Designing a nanobody against a bacterial pyrimidine/purine nucleoside phosphorylase

The binder covers a stretch of the target's beta strands and neighbouring loops, a surface where phenylalanines and valines mix with polar and charged side chains. The target is a bacterial pyrimidine/purine nucleoside phosphorylase, and the binder is a 125-residue nanobody.

Target sequence: MSDKFDNVSVGKKANVFFDGKCVSHSVFFPDGSRKTVGVILPGSQLTFNVGAPELMEITSGTCDVKIAGEAAFKTYTAGTSFKVAENGSFDIHAKDEVNYVCSFG

Starting nanobody: QVQLQESGGGLVQAGGSLRLSCAASGRDSSLYITGWFRKAPGKEREFVAAITWNYGDTYYADSVKGRFAFSRDNAKNTVYLQMNSLKPEDTAVYYCVAVKYFIHAVDYEEDYDYWGQGTQVTVSS

In silico complex, binder last:
Amino acid sequence: MSDKFDNVSVGKKANVFFDGKCVSHSVFFPDGSRKTVGVILPGSQLTFNVGAPELMEITSGTCDVKIAGEAAFKTYTAGTSFKVAENGSFDIHAKDEVNYVCSFG
Amino acid sequence: QVQLQESGGGLVQAGGSLRLSCAASGRDSSLYITGWFRKAPGKEREFVAAITWNYGDTYYADSVKGRFAFSRDNAKNTVYLQMNSLKPEDTAVYYCVAVKYFIHAVDYEEDYDYWGQGTQVTVSS
Repeated sequence: MSDKFDNVSVGKKANVFFDGKCVSHSVFFPDGSRKTVGVILPGSQLTFNVGAPELMEITSGTCDVKIAGEAAFKTYTAGTSFKVAENGSFDIHAKDEVNYVCSFG
Repeated sequence: QVQLQESGGGLVQAGGSLRLSCAASGRDSSLYITGWFRKAPGKEREFVAAITWNYGDTYYADSVKGRFAFSRDNAKNTVYLQMNSLKPEDTAVYYCVAVKYFIHAVDYEEDYDYWGQGTQVTVSS
């Protein structure tokens, strides 16, 4: 939809994980909700174990993702998304610079 | 199911050092991140430091960077926060925090499931 969030607060200090391969900022909305907006660097192969359910929206780039319990990796590109269940996990292989928005709940 | 016990707080003069420890116990006490928040009188609770168990990556608030350092003892499920060059501004109740899974912001207190009761650190001028 829009390539920008309007009327939000942005955490100035980046969230840096996996030895710098995943970098994001927290974004706080007027309704009290939070999202993170981030990038996974090219060639990264990362595993995420989550607590609360997550929606991962890919906003740029190409990645292959395998959600635990599914048979195979599936390709995601800009404008696509995947959900991760409570206490679930996923492996993500970034083919290039992958930008994303993560929503919780 | 995870219980966090802080220790090592106390009274120290400015420029001095203290080492805080946080021991995790209980059923299924495997942790992904352990960290510290602190609450000073008249201030909001704030992030101090965190360490990831998988990579050993450490994160520090700017106000403590270079003065505080993490270490860990995996056999005891314990982390230590070495606090050097203490300032009166470091006076606070320090809370150990932890969570068993990836969180997208180590400084977002609402993402931590487990909290200790706190240990007082007082730095006199």

Residues are numbered sequentially along each chain, not by an antibody scheme. All structures and binding outcomes here are computed predictions, and none has been measured. Each trial alters the best design so far, and a change is kept only if it improves on that design.

Problem: The binder's His104, in CDR3, rests against the target's Thr36, Glu54, Cys102 and Phe104. It hydrogen-bonds to Glu54 and, through its backbone, to the target's Asn15. Assess whether His104Tyr damages predicted binding.

Solution: It does; predicted binding suffers. The variant cannot be placed reliably on the target. Tyrosine is longer than histidine and lacks its ring nitrogens, so it probably cannot reproduce the fit beside Glu54.

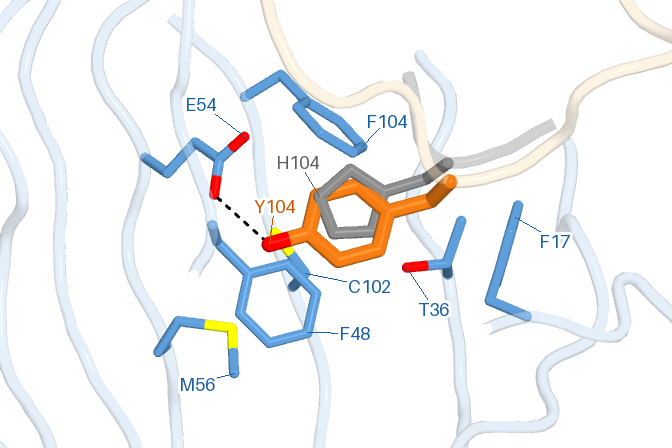
His104Tyr near the target's Thr36, Glu54, Cys102 and Phe104, with the old side chain gray, the new one orange and target residues blue. Dashes in these pictures mark polar contacts in a single prediction; the text counts only contacts that most of the models share.

Problem: The binder's Tyr108, in CDR3, lies against the target's Phe28 and Arg34. Consider Tyr108Gln. Does it raise, lower or preserve predicted binding?

Solution: It lowers predicted binding, and no dependable arrangement of the complex emerges. A flexible amide is probably a poor substitute for tyrosine's broad ring against Phe28.

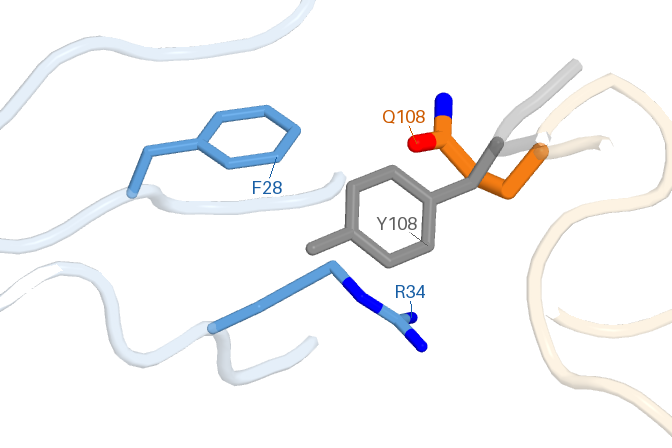
Tyr108Gln beside the target's Phe28 and Arg34.

Problem: The binder's Asp57, in CDR2, only grazes the target's Phe18 and Asp19. True or false: Asp57Phe changes predicted binding very little.

Solution: False; predicted binding deteriorates. The binder's position becomes uncertain. Such light contacts explain little, though a bulky ring may not fit beside this target loop.

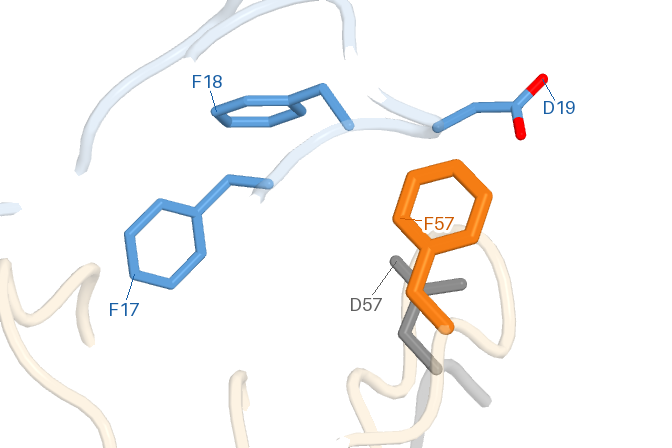
Asp57Phe with the target's Phe17, Phe18 and Asp19.

Problem: The binder's Phe102, in CDR3, nestles among the target's Phe17, Phe18 and Phe48, and shares a backbone hydrogen bond with the target's Asn49. Does Phe102Trp make the modelled association less stable?

Solution: Yes, the modelled association becomes less stable, with no clear binding arrangement. Tryptophan is still aromatic, but may be too large for the space among these phenylalanines.

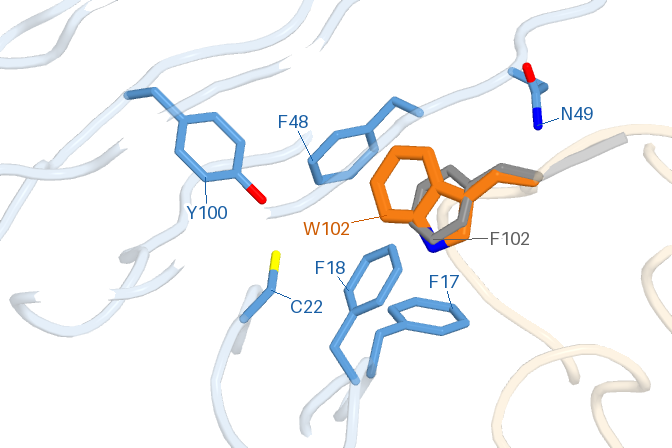
Phe102Trp among the target's Phe17, Phe18, Phe48 and Asn49.

Problem: The binder's His104 combines close packing with a hydrogen bond to the target's Glu54. Assess whether His104Gln damages predicted binding.

Solution: It does; predicted binding weakens, and the model cannot settle on a complex. Glutamine can donate a hydrogen bond, which suggests that the site also needs histidine's flat, compact shape.

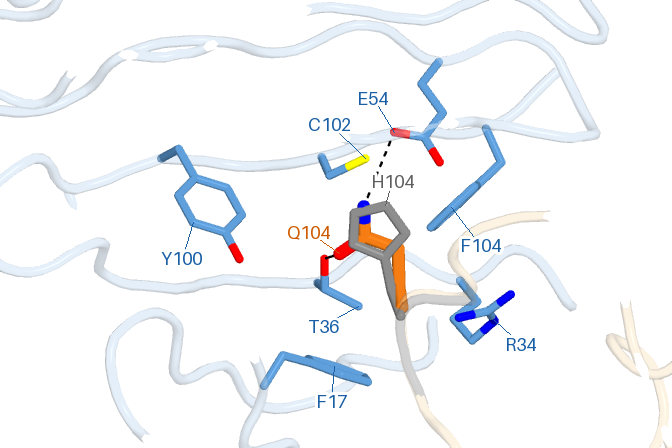
His104Gln near the target's Thr36, Glu54, Cys102 and Phe104.

Problem: The binder's Asp107, in CDR3, just brushes the target's Asn15. Consider Asp107Ile. Does it raise, lower or preserve predicted binding?

Solution: It raises predicted binding, and Ile107 is carried forward in the best design so far. The isoleucine has no lasting contact with the target, so the contacts do not explain the gain. It may favor a useful loop shape, or remove a charge that has no good partner.

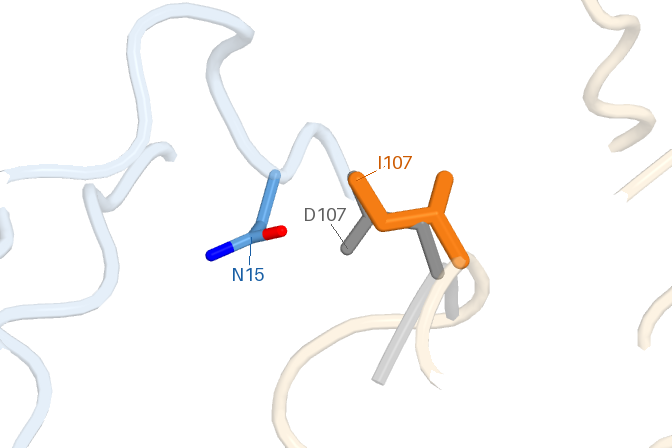
Asp107Ile beside the target's Asn15.

Problem: The binder's Phe102 sits against the target's Phe17, Phe18 and Phe48. True or false: compared with the best design so far, Phe102His changes predicted binding very little.

Solution: False; predicted binding deteriorates sharply. No trustworthy placement is found. Histidine keeps a ring, but a smaller and more polar one that probably suits this oily patch poorly.

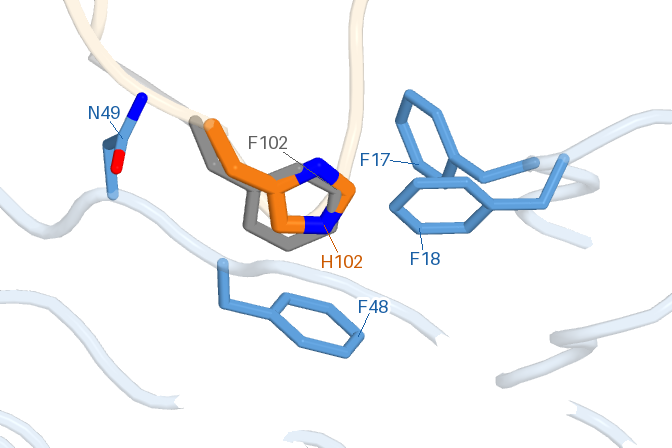
Phe102His with the target's Phe17, Phe18, Phe48 and Asn49.

Problem: The binder's His104 reaches the target's Thr36, Cys102 and Phe104 while hydrogen-bonding to its Glu54. Does His104Val make the modelled association less stable?

Solution: Yes, the modelled association becomes much less stable, and its geometry is unresolved. Valine is short and has no side-chain donor for Glu54. Taken with tyrosine and glutamine, it suggests that both shape and hydrogen bonding matter here.

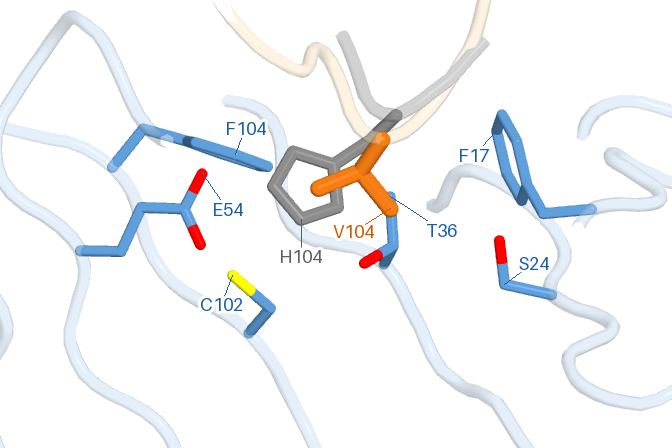
His104Val near the target's Ser24, Thr36, Glu54, Cys102 and Phe104.

Problem: The binder's Tyr59, in CDR2, leans on the target's Val16 and Phe17 and hydrogen-bonds to the Val16 backbone. Assess whether Tyr59Leu damages predicted binding.

Solution: It does; predicted binding suffers badly. The binder has no well-defined seat on the target. Leucine removes both the ring and the hydroxyl, so this trial alone cannot say which loss matters.

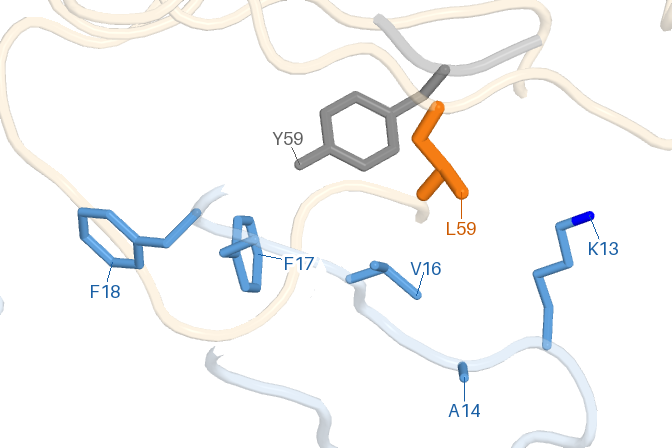
Tyr59Leu beside the target's Val16 and Phe17.

Problem: In the best design so far, the binder's Tyr108 rests on the target's Phe28. Consider Tyr108Leu. Does it raise, lower or preserve predicted binding?

Solution: It lowers predicted binding greatly and leaves the binder's placement in doubt. Hydrophobic character alone seems insufficient, just as glutamine's polarity does.

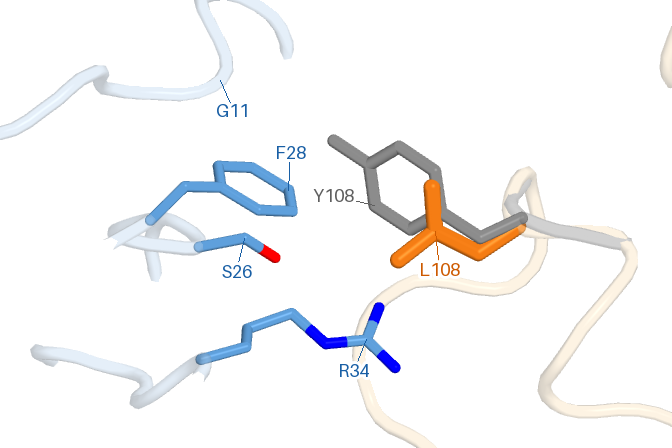
Tyr108Leu, laid onto the earlier design's pose, near the target's Phe28 and Arg34.

Problem: The binder's Tyr59 covers the target's Val16 and Phe17 and hydrogen-bonds to the Val16 backbone. True or false: compared with the best design so far, Tyr59Phe changes predicted binding very little.

Solution: False; predicted binding improves greatly, and Phe59 is carried forward alongside Ile107. The ring still lies against Val16 and Phe17, without the hydrogen bond. Elsewhere, the binder's Glu110 gains a salt bridge to the target's Arg34. Given the leucine result, the ring appears to be what matters. A hydroxyl can cost more to pull out of water than its hydrogen bond repays, and removing it may also let the binder settle differently.

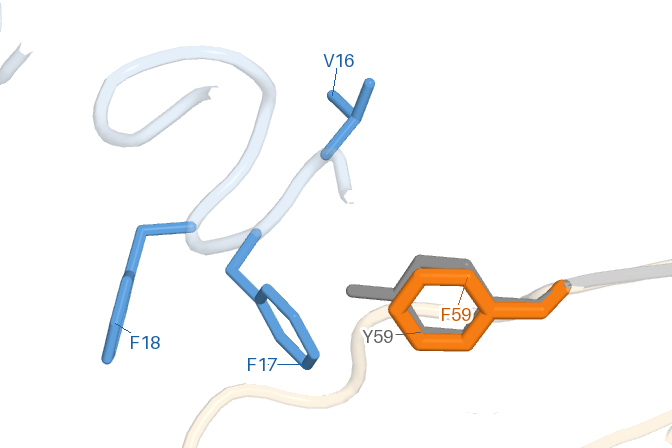
Tyr59Phe with the target's Val16, Phe17 and Phe18.

Problem: The binder's Phe102 now lies against the target's Phe17 and Phe48, keeping its backbone bond to Asn49. Does Phe102Ile make the modelled association less stable?

Solution: Yes, the modelled association becomes far less stable, with no reliable structure for the pair. Isoleucine is hydrophobic, but its branched shape probably cannot meet the target's rings as a flat phenyl group does.

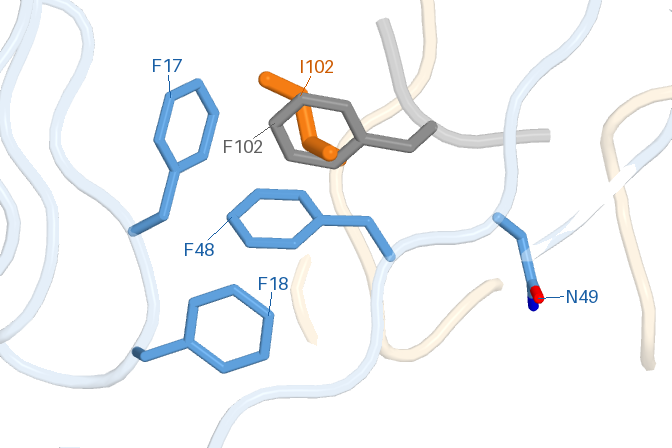
Phe102Ile among the target's Phe17, Phe18, Phe48 and Asn49.

Problem: The side chain of the binder's Phe102 has the target's Phe17 and Phe48 as partners. Assess whether Phe102Glu damages predicted binding.

Solution: It does; predicted binding falls steeply, and no convincing complex forms in the model. Burying a negative charge among phenylalanines is likely to be costly. The substitutions here together point to a need for a nonpolar ring of phenylalanine's size.

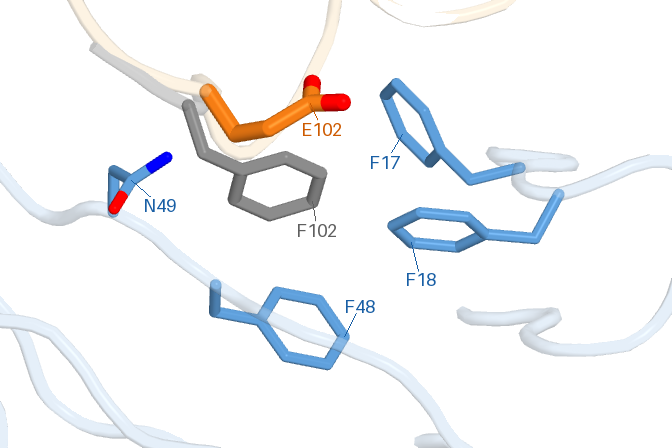
Phe102Glu, laid onto the earlier design's pose, near the target's Phe17, Phe18, Phe48 and Asn49.

Problem: The binder's Tyr101, in CDR3, lies over the target's Val50 and Gly51. Consider Tyr101Met. Does it raise, lower or preserve predicted binding?

Solution: It lowers predicted binding by a wide margin. Methionine still touches Val50 and Gly51 and also reaches the target's Asn49, so lost partners are not the explanation. A flexible chain may cover this loop less well than tyrosine.

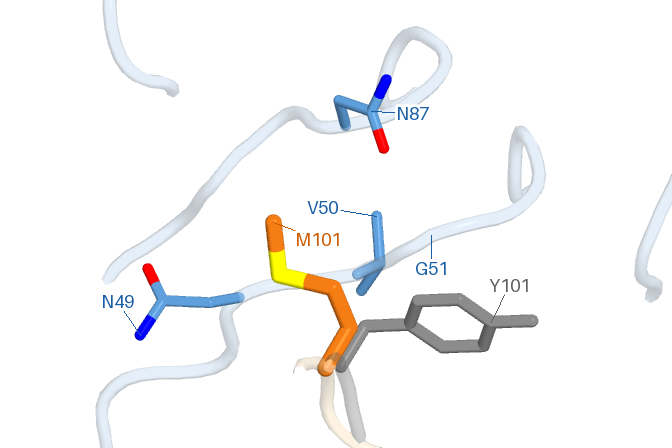
Tyr101Met beside the target's Asn49, Val50 and Gly51.

Problem: The binder's Tyr101 meets the target at Val50 and Gly51, where glycine leaves the backbone accessible. True or false: compared with the best design so far, Tyr101Thr changes predicted binding very little.

Solution: False; predicted binding deteriorates greatly. Threonine keeps both neighbours and adds a hydrogen bond to the Gly51 backbone. That bond apparently cannot make up for the much smaller side chain.

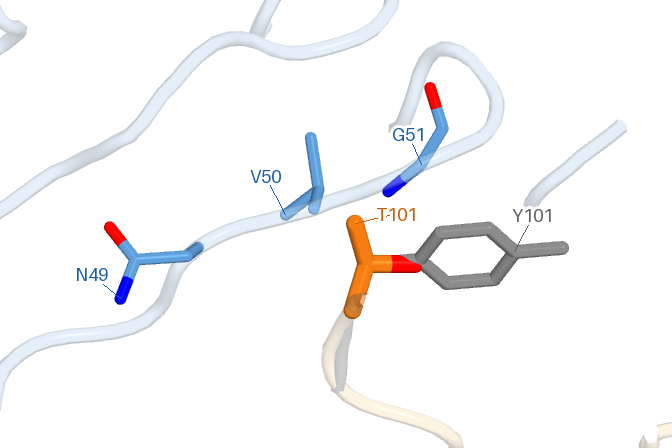
Tyr101Thr with the target's Asn49, Val50 and Gly51.

Problem: The binder's Tyr101 presents a hydroxyl-bearing ring to the target's Val50 and Gly51. Does Tyr101Phe make the modelled association less stable?

Solution: Yes, the modelled association becomes much less stable. Phenylalanine touches the same residues, but the salt bridge from the binder's Glu110 to the target's Arg34 disappears. The hydroxyl seems to matter, perhaps by helping to position CDR3, although it shows no hydrogen bond to the target.

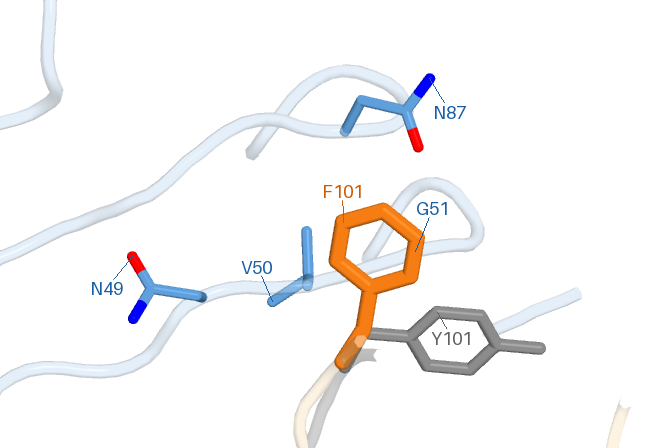
Tyr101Phe near the target's Asn49, Val50, Gly51 and Asn87.

Problem: The binder's Tyr101 sits against the target loop carrying Val50 and Gly51. Assess whether Tyr101Asn damages predicted binding.

Solution: It does; predicted binding suffers heavily. Asparagine stays against both residues and hydrogen-bonds to the Val50 backbone. As with threonine, a new bond is not enough, and the position seems to need ring and hydroxyl together.

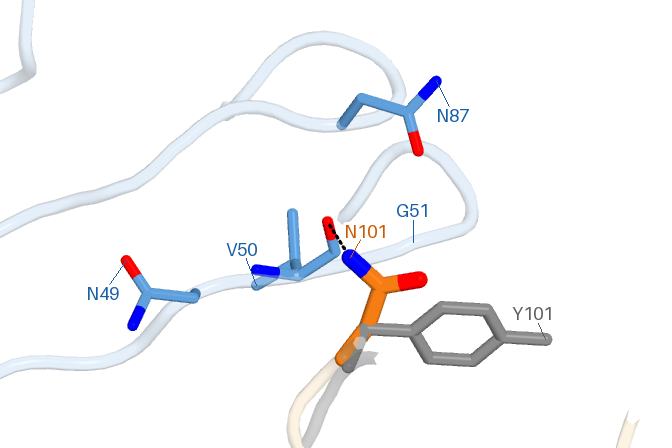
Tyr101Asn beside the target's Asn49, Val50 and Gly51.

Problem: The binder's Tyr108 rests its ring on the target's Phe28. Consider Tyr108Phe. Does it raise, lower or preserve predicted binding?

Solution: It lowers predicted binding sharply. Phenylalanine keeps the Phe28 contact and also touches the target's Arg34, so the contacts do not account for the drop. With glutamine and leucine also faring worse, the whole tyrosine side chain appears to be needed.

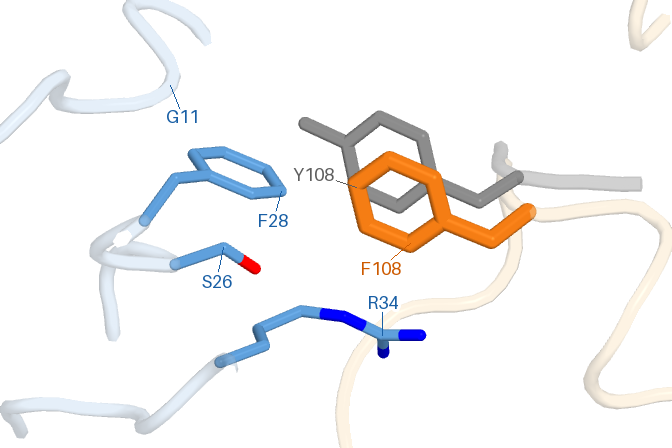
Tyr108Phe with the target's Ser26, Phe28 and Arg34.

The best design overall is Tyr59Phe + Asp107Ile. It is predicted to bind far better than the starting nanobody, though its modelled interface is only moderately certain.

Final nanobody: QVQLQESGGGLVQAGGSLRLSCAASGRDSSLYITGWFRKAPGKEREFVAAITWNYGDTFYADSVKGRFAFSRDNAKNTVYLQMNSLKPEDTAVYYCVAVKYFIHAVIYEEDYDYWGQGTQVTVSS

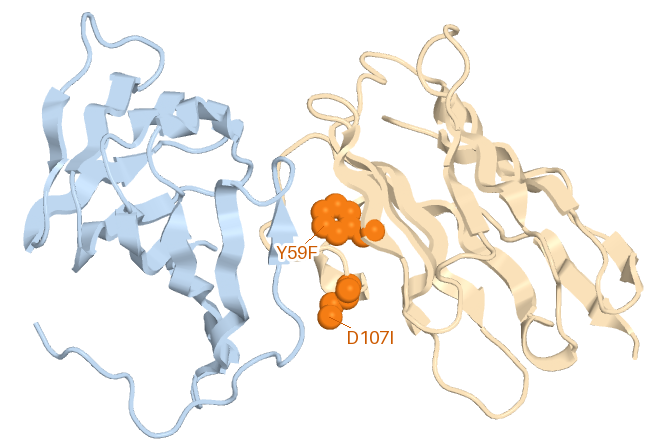
The whole final complex, with the target pale blue, the binder pale orange and the side chains that differ from the start as orange spheres.

For this target, the predictions favor a nonpolar aromatic core. The binder's Phe59 covers the target's Val16 and Phe17, and its Phe102 meets the target's Phe17 and Phe48 while bonding to the Asn49 backbone. Binder position 104 favors histidine, which combines a compact ring with a hydrogen bond to the target's Glu54. Binder positions 101 and 108 favor tyrosine, over the target's Val50 and Gly51 and against its Phe28 respectively.

Polar contacts surround this core. The binder's Asp57 hydrogen-bonds to the backbone of the target's Phe18 and Asp19 in the final model, and fares better than phenylalanine does there. The binder's Asp62 pairs with the target's Lys13, and its Glu110 and Asp111 with the target's Arg34, though no trial changes these acidic residues. Isoleucine is favored over aspartate at binder position 107, for reasons that seem indirect.

The predictions argue against larger, polar or aliphatic replacements at binder position 102, against losing the ring at 59, and against trading Tyr101 for a small hydrogen-bonding residue. They also warn against treating tyrosine and phenylalanine as interchangeable: removing the hydroxyl greatly helps predicted binding at 59 and greatly harms it at 101 and 108.